# Designing a minibinder against a probable ribosomal RNA small subunit methyltransferase A

## The starting design

The starting design is a 65-residue minibinder that lays its β-strands against a probable ribosomal RNA small subunit methyltransferase A from the TACK group.

Target sequence: MSLRRETIELLMRYGIRPRQDLGQTFLINESIAKKIVRLAKVKRAKVLEIGAGLGALTRFLVEEARMVYAVEVDPKLLNILRSHILPDCSNLVLIGADFLELSPPQVDVVVSNMPYSVATPILFKLLRECSFKRALLTLQKELALRIMAEPGSRDYGRLTVSIRAFCEPQFLMFIGKENFYPIPEVDSAVIKLVRQAPAFKIEDLNLYLDLARALFTQRNKLLRKALPLSIKGVLKIKINPSFYEDDAIKHLMKLRVRELRPEDVALISNVLKRYMEAT

Starting binder sequence: MIFKVKRMIKDEDYTIFTGKDFIVAIFKDETHVYYAGKNKTYEKNSKLPKKVTKIKDGYEIEFFD

The predicted pose of the binder on its target:
Amino acid sequence: MSLRRETIELLMRYGIRPRQDLGQTFLINESIAKKIVRLAKVKRAKVLEIGAGLGALTRFLVEEARMVYAVEVDPKLLNILRSHILPDCSNLVLIGADFLELSPPQVDVVVSNMPYSVATPILFKLLRECSFKRALLTLQKELALRIMAEPGSRDYGRLTVSIRAFCEPQFLMFIGKENFYPIPEVDSAVIKLVRQAPAFKIEDLNLYLDLARALFTQRNKLLRKALPLSIKGVLKIKINPSFYEDDAIKHLMKLRVRELRPEDVALISNVLKRYMEAT
Amino acid sequence: MIFKVKRMIKDEDYTIFTGKDFIVAIFKDETHVYYAGKNKTYEKNSKLPKKVTKIKDGYEIEFFD
Repeated sequence: MSLRRETIELLMRYGIRPRQDLGQTFLINESIAKKIVRLAKVKRAKVLEIGAGLGALTRFLVEEARMVYAVEVDPKLLNILRSHILPDCSNLVLIGADFLELSPPQVDVVVSNMPYSVATPILFKLLRECSFKRALLTLQKELALRIMAEPGSRDYGRLTVSIRAFCEPQFLMFIGKENFYPIPEVDSAVIKLVRQAPAFKIEDLNLYLDLARALFTQRNKLLRKALPLSIKGVLKIKINPSFYEDDAIKHLMKLRVRELRPEDVALISNVLKRYMEAT
Repeated sequence: MIFKVKRMIKDEDYTIFTGKDFIVAIFKDETHVYYAGKNKTYEKNSKLPKKVTKIKDGYEIEFFD
């Protein structure tokens, strides 16, 4: 029985009506599921799966991993996983919870078919609260492109810059929307996040993230104009105006915000911190 | 067409070139391409880069006819 047929039959049998407008879609291509698990390199690893669904990935994860912690918020899906898909699986821990409210287990690898409506908050919780060496995340194509974006590109923004504080993203593959049931509005992509300290220094992580947030509300402005607005207007920080003339950041003032590399934002935040401490 | 990319990532399973609006990820069995807002998968690697040249700040990739 194909994964597509099994998925549809289980949804019908248990009276589950997927809400595709809320991003509840099920991966129905077994070959793709196997490829994701192989690329995650989970052999003898502790694995966190976020949004186990009907176990499209879970069934292959348990074949290789030392332990799989599979999080699923929907009690109907959790019951099907426990009773029908993976009964008596000794290396599987099913966690009936909203991941956003969970204290996550500490693992080596994260794998997730991310729910559309909450992917960004899950991503930031994962980055800030969970240890992992790598994460393989299936996301809407447009969100994946924002994560992967280069300075100056259309998709480059706050999310792009923020993620570089925590990890190095890698694009792996596109998944056509026909590989999901129900068929979503857009294609998906798989990205790999490799947990990695950036090659540039961030002296105050919260200041870096706040600065990225403030600057990228004004992504098309010259930094010369955007930086005072961000410091005074958004962040409400009072500092010596000589900050804006500091030789360490003066060369960036002619760039538009969308052209700032993550290391440029870090440099600005580090200099800013020094001026804040001197007050 | 010739594309300039800054990043190349190589793993035992894939080689990925990432540029501003161009991505090509090459696996043993298929190639995934993103260009100009569109994505395409070439099964059985029916299309591959014709030429890859290392340059000062990355790579030049000749791809598409």

All structures and outcomes here come from computer prediction, with nothing measured in the laboratory.

At the centre, binder I16, I23, F27, H32 and Y34 cover a hydrophobic stretch of target strand, F171 to F174. Binder Y14 hydrogen-bonds to target Q170 and K192. Around the rim, acidic binder residues pair with target K35, R38 and K41, while binder R7 pairs with target E168.

Each variant is built on the best design so far, called the reference, and compared with it. Substitutions always refer to the binder.

## The rim and strand 6

The D13L+E30V+Y34H variant is predicted to bind the target less well than the starting design. In the reference, loop residue D13 forms salt bridges with target R38 and K41, while on strand 5 E30 pairs with target K35 and Y34 lies against target K141, L145 and F174. The variant cannot be placed reliably. Removing acids that face basic residues is a plausible cause, but the smaller ring at 34 may also contribute.

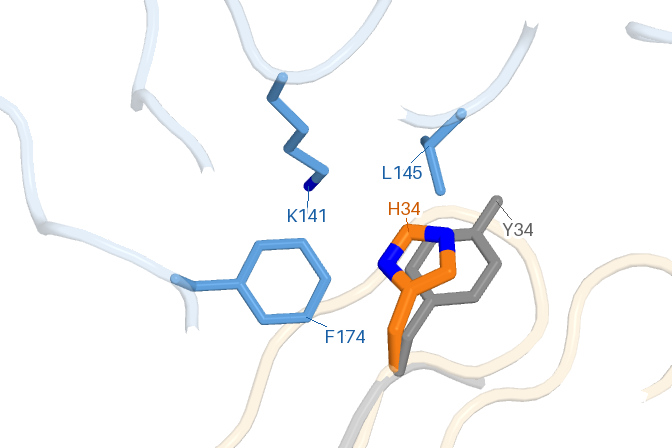
Y34H beside target K141, L145 and F174, with the variant laid onto the earlier pose (old side chain gray, new one orange, target residues blue). The close-ups each come from a single predicted structure, whose polar contacts are dashed; the text follows the consensus of the predictions, so the two can differ.

Taken on its own, T41I appears to disfavor binding in the model. Binder T41, on strand 6, has no lasting contact with the target, yet the isoleucine variant has no dependable docked position. The contacts do not explain this, and the starting design remains the reference.

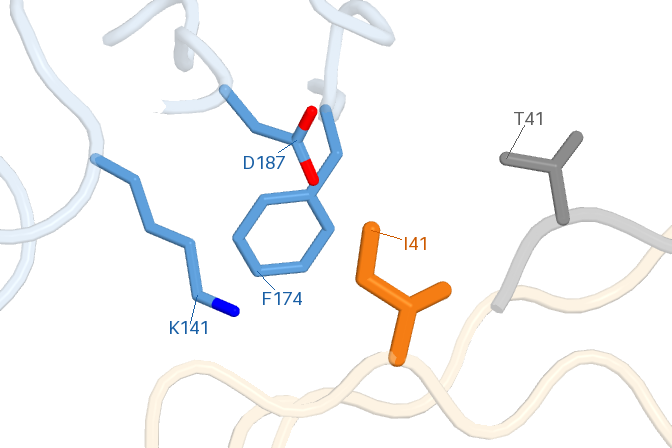
T41I laid onto the earlier pose, with target K141, F174 and D187.

## The hydrophobic centre

Given I16T+Y42F, predicted binding rises. On strand 3, I16 rests against target L172, whereas the smaller threonine only grazes target F171. Position 42, on strand 6, makes no steady contact with either side chain. Elsewhere, binder T18 meets target M148 and binder A25 meets target L172, although the D11 salt bridge to target K41 and the G37 backbone hydrogen bond to target K141 disappear. The sheet may be settling differently on the hydrophobic patch. Both substitutions are carried forward.

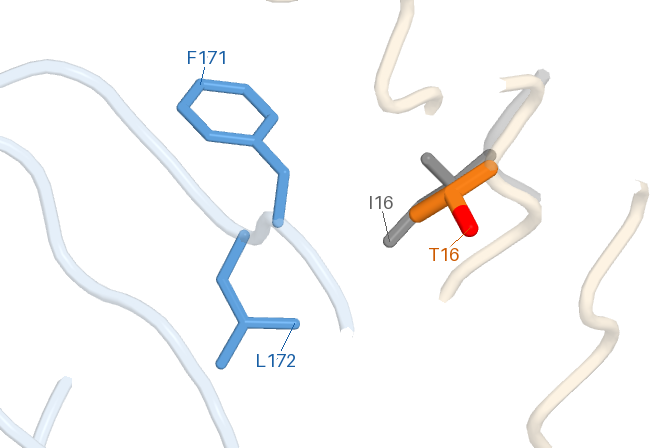
I16T with target F171 and L172.

The affinity of I23L+E43K+V52I is estimated to be far higher than that of the reference. On strand 4, I23 touches target F171, and leucine keeps that contact while also reaching target M148. Leucine branches farther from the backbone, which may help it span these nonpolar side chains. Positions 43 and 52, on strands 6 and 7, have no steady contact before or after, and binder D11 loses a salt bridge with target K192. L23 offers the most visible explanation, but its share is not isolated. This variant becomes the reference.

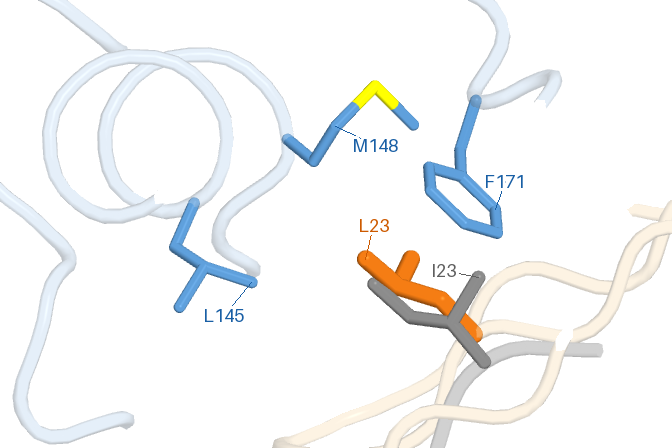
I23L among target L145, M148 and F171.

As a variant of this reference, K20I+A25I is expected to be a much weaker binder. Loop residue K20 lies along target G152 and S153, and A25, on strand 4, sits against target F171 and L172. No trustworthy complex emerges for the variant. Isoleucine may be too bulky where a methyl group already reaches the target, though putting it in place of a lysine beside a polar loop could also be costly.

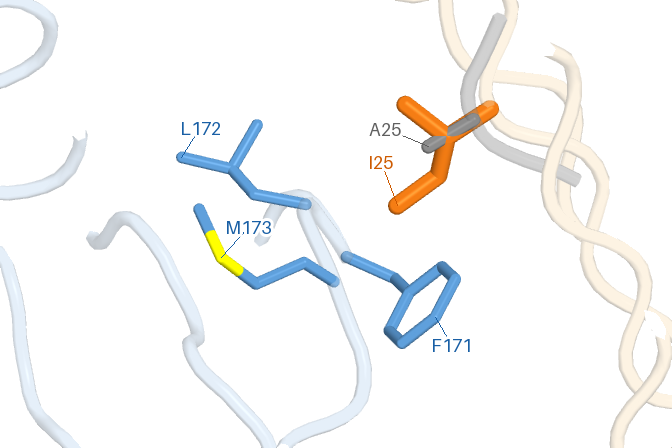
A25I laid onto the earlier pose, facing target F171, L172 and M173.

## Outlying positions and polar contacts

Next comes F42Y, which hurts predicted binding. It restores the original tyrosine, and neither ring makes steady contact with the target, but binder H32 loses its packing against target F174. The effect is presumably indirect. Because the substitution is made alone, it supports keeping phenylalanine here and suggests that Y42F contributed to the earlier gain.

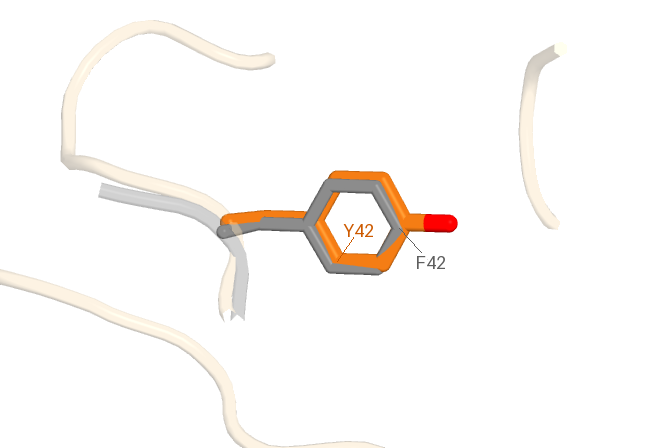
F42Y, with no target residue near enough to be drawn.

The D29L variant is modelled as binding much less well. In the reference, this loop aspartate only brushes target K35, and leucine has no lasting contact at all. Binder H32 loses both its packing on target F174 and its hydrogen bond to that residue's backbone, while binder D11 regains its salt bridge with target K192. The aspartate may matter by shaping the turn into strand 5, or by supplying negative charge near the lysine.

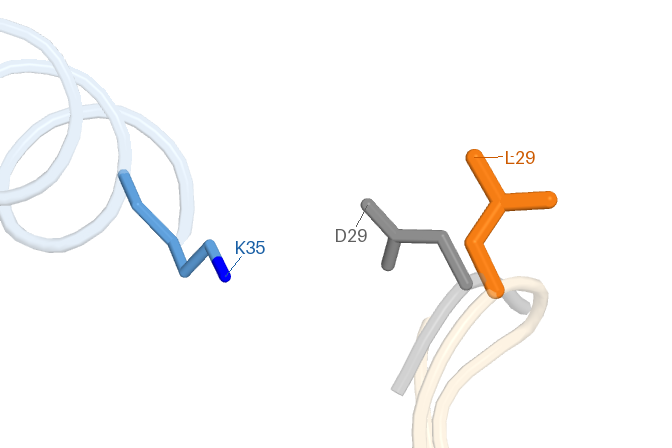
D29L near target K35.

Taken together, R7I+E12D+Y34R appears to disfavor binding strongly in the prediction. R7, on strand 2, forms a salt bridge with target E168, loop residue E12 forms one with target K41, and Y34 covers target L145 and F174. The variant's placement is too uncertain to read contacts from. It removes a charge partner, shortens another and puts a positive charge on a hydrophobic patch, and any of these could be responsible.

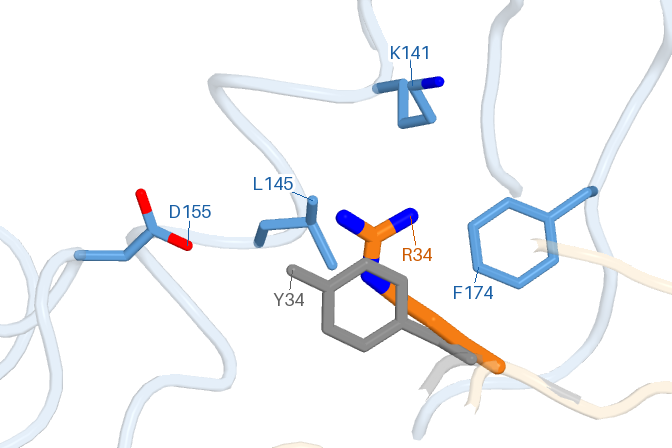
Y34R with target K141, L145, D155 and F174.

Given Y14F, computed binding drops sharply. The tyrosine, on strand 3, nestles against target L39 and L172 and hydrogen-bonds to target Q170 and K192. Phenylalanine preserves the nonpolar contacts and touches Q170, but cannot form those hydrogen bonds. A salt bridge between binder D29 and target K35 does not make up the difference. Since the side chains differ only by a hydroxyl, that group probably helps anchor the interface.

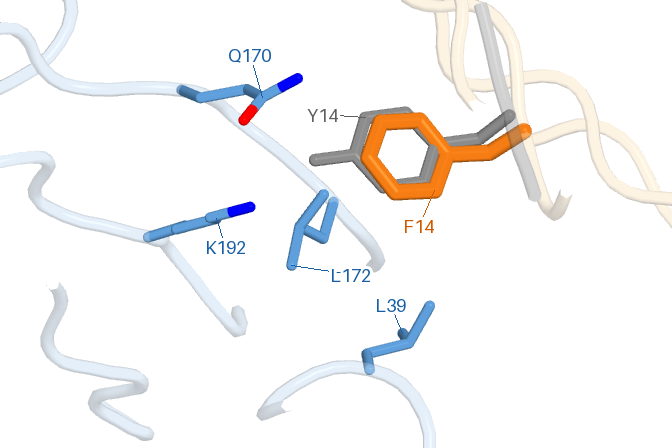
Y14F among target L39, Q170, L172 and K192.

The affinity of K50F is estimated to be higher than that of the reference. Neither lysine nor phenylalanine at this strand 7 position steadily touches the target. However, binder D29 gains a salt bridge with target K35, and binder N39 gains a hydrogen bond to target D187. Aromatic residues suit β-strands, so phenylalanine may steady the sheet, although the contacts do not establish this. K50F joins the reference.

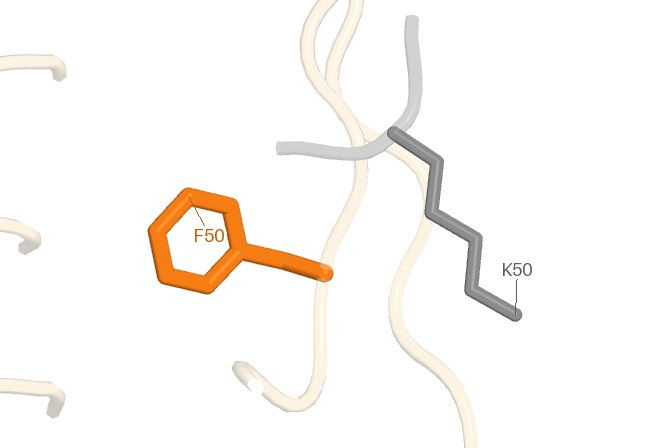
K50F, with the old binder laid onto the new pose and no target residue close enough to show.

## Across strands 3 to 5

Relative to this reference, L23V+E30M is predicted to be a far weaker binder. Valine still touches target F171 but no longer reaches target M148, and methionine trades the E30 salt bridge with target K35 for a glancing contact. The costs cannot be separated, but the result fits the idea that position 23 needs leucine's reach.

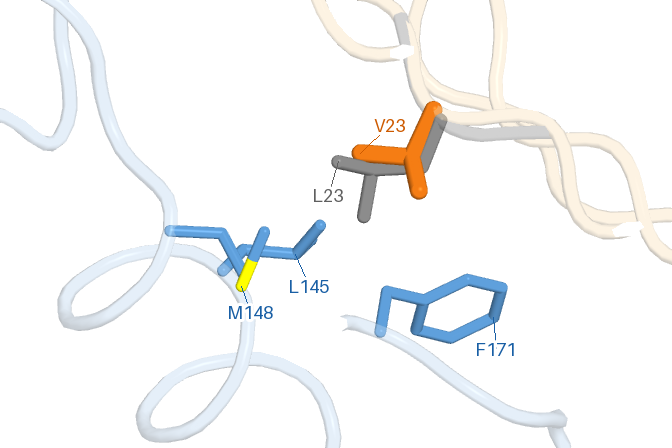
L23V with target L145, M148 and F171.

Consider D13Q+H32M+Y34M, which greatly hurts modelled binding. In the reference, D13 pairs with target R38 and K41, and Y34 covers target L145 and F174. H32, on strand 5, contacts target F171, M173 and F174 and hydrogen-bonds to the F174 backbone. The variant finds no convincing position on the target. Glutamine lacks the charge, and methionine offers neither a flat ring nor histidine's hydrogen-bonding nitrogens, so several losses may add up.

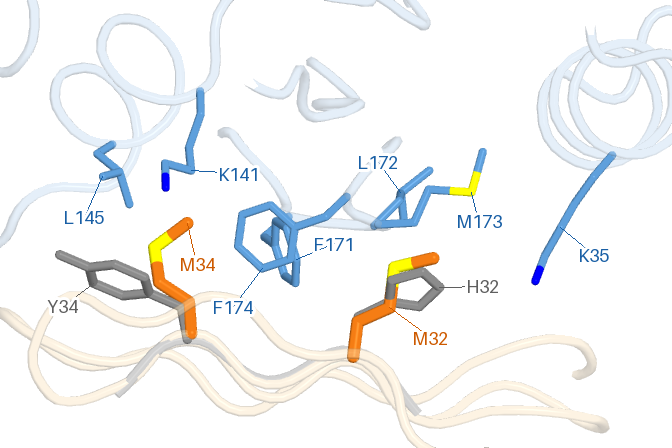
H32M and Y34M laid onto the earlier pose, with target residues including L145, F171, M173 and F174.

The Y14S variant is expected to bind less well. Serine only skims target Q170, giving up tyrosine's hydrogen bonds and its contacts with target L39 and L172. Its hydroxyl is apparently too close to the backbone to do the same job. Binder T16 now touches and hydrogen-bonds to target Q170, and binder D11 pairs with target K192. These stand-ins may explain why the penalty is milder than it was for Y14F, albeit against a different reference.

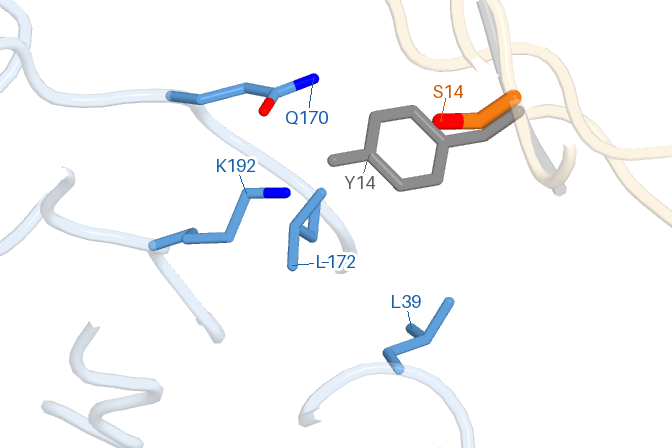
Y14S with target L39, Q170, L172 and K192.

In combination, A25G+D29T+Y34H appears strongly unfavorable to predicted binding. Glycine keeps only faint contact with target F171 and L172, and threonine loses the D29 salt bridge, hardly touching target K35. Histidine still lies against target L145 and F174, as tyrosine does. Binder F27 gains contact with target M173, but binder Y14 loses its hydrogen bond to target K192. The changes at 25 and 29 are the more visible losses, though none is tested alone.

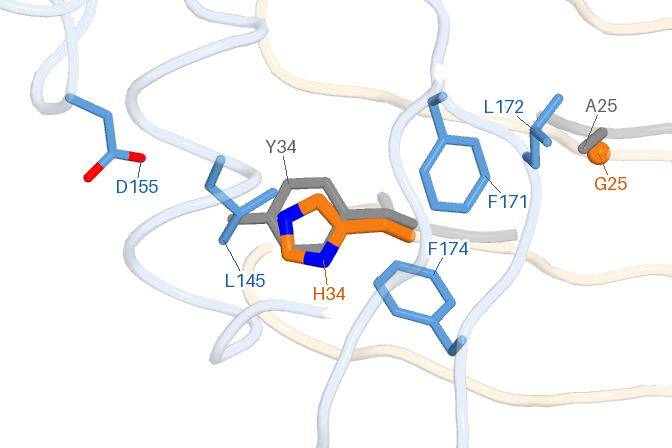
Y34H and A25G with target L145, D155, F171, L172 and F174.

## What the target asks of a binder

The best design carries I16T+I23L+Y42F+E43K+K50F+V52I. It has a confidently modelled interface and is predicted to bind far better than the starting design.

Final binder sequence: MIFKVKRMIKDEDYTTFTGKDFLVAIFKDETHVYYAGKNKTFKKNSKLPFKITKIKDGYEIEFFD

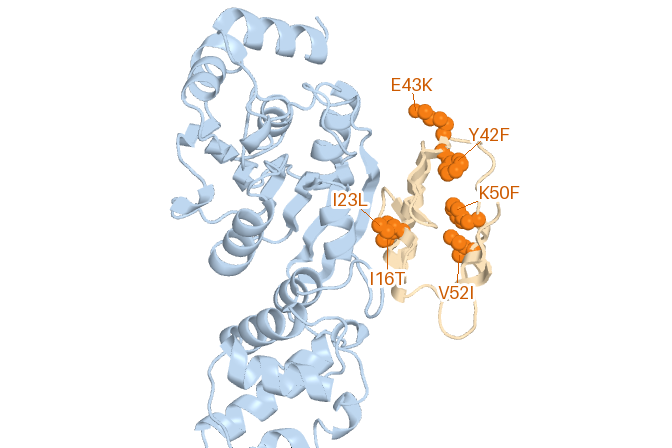
The whole final complex, with the target pale blue, the binder pale orange and side chains that differ from the start as orange spheres.

At the centre, the predictions favor closely fitted side chains over target L145, M148 and F171 to F174: leucine at binder position 23, alanine at 25, and the rings of F27, H32 and Y34. Position 14 favors tyrosine, whose ring meets target L39 and L172 while its hydroxyl reaches target Q170 and K192.

At the rim, they favor complementary charges: binder E12 and D13 facing target K41 and R38, binder D29 and E30 facing target K35, and binder R7 facing target E168. Away from direct contact, phenylalanine is preferred at 42 and 50.

The clearest things to avoid, each tested alone, are phenylalanine or serine at 14, leucine at 29, isoleucine at 41 and tyrosine at 42. The predictions also argue against resizing position 25, shortening 23, replacing the rings at 32 and 34, or neutralizing the other rim charges, though that evidence comes only from combined substitutions.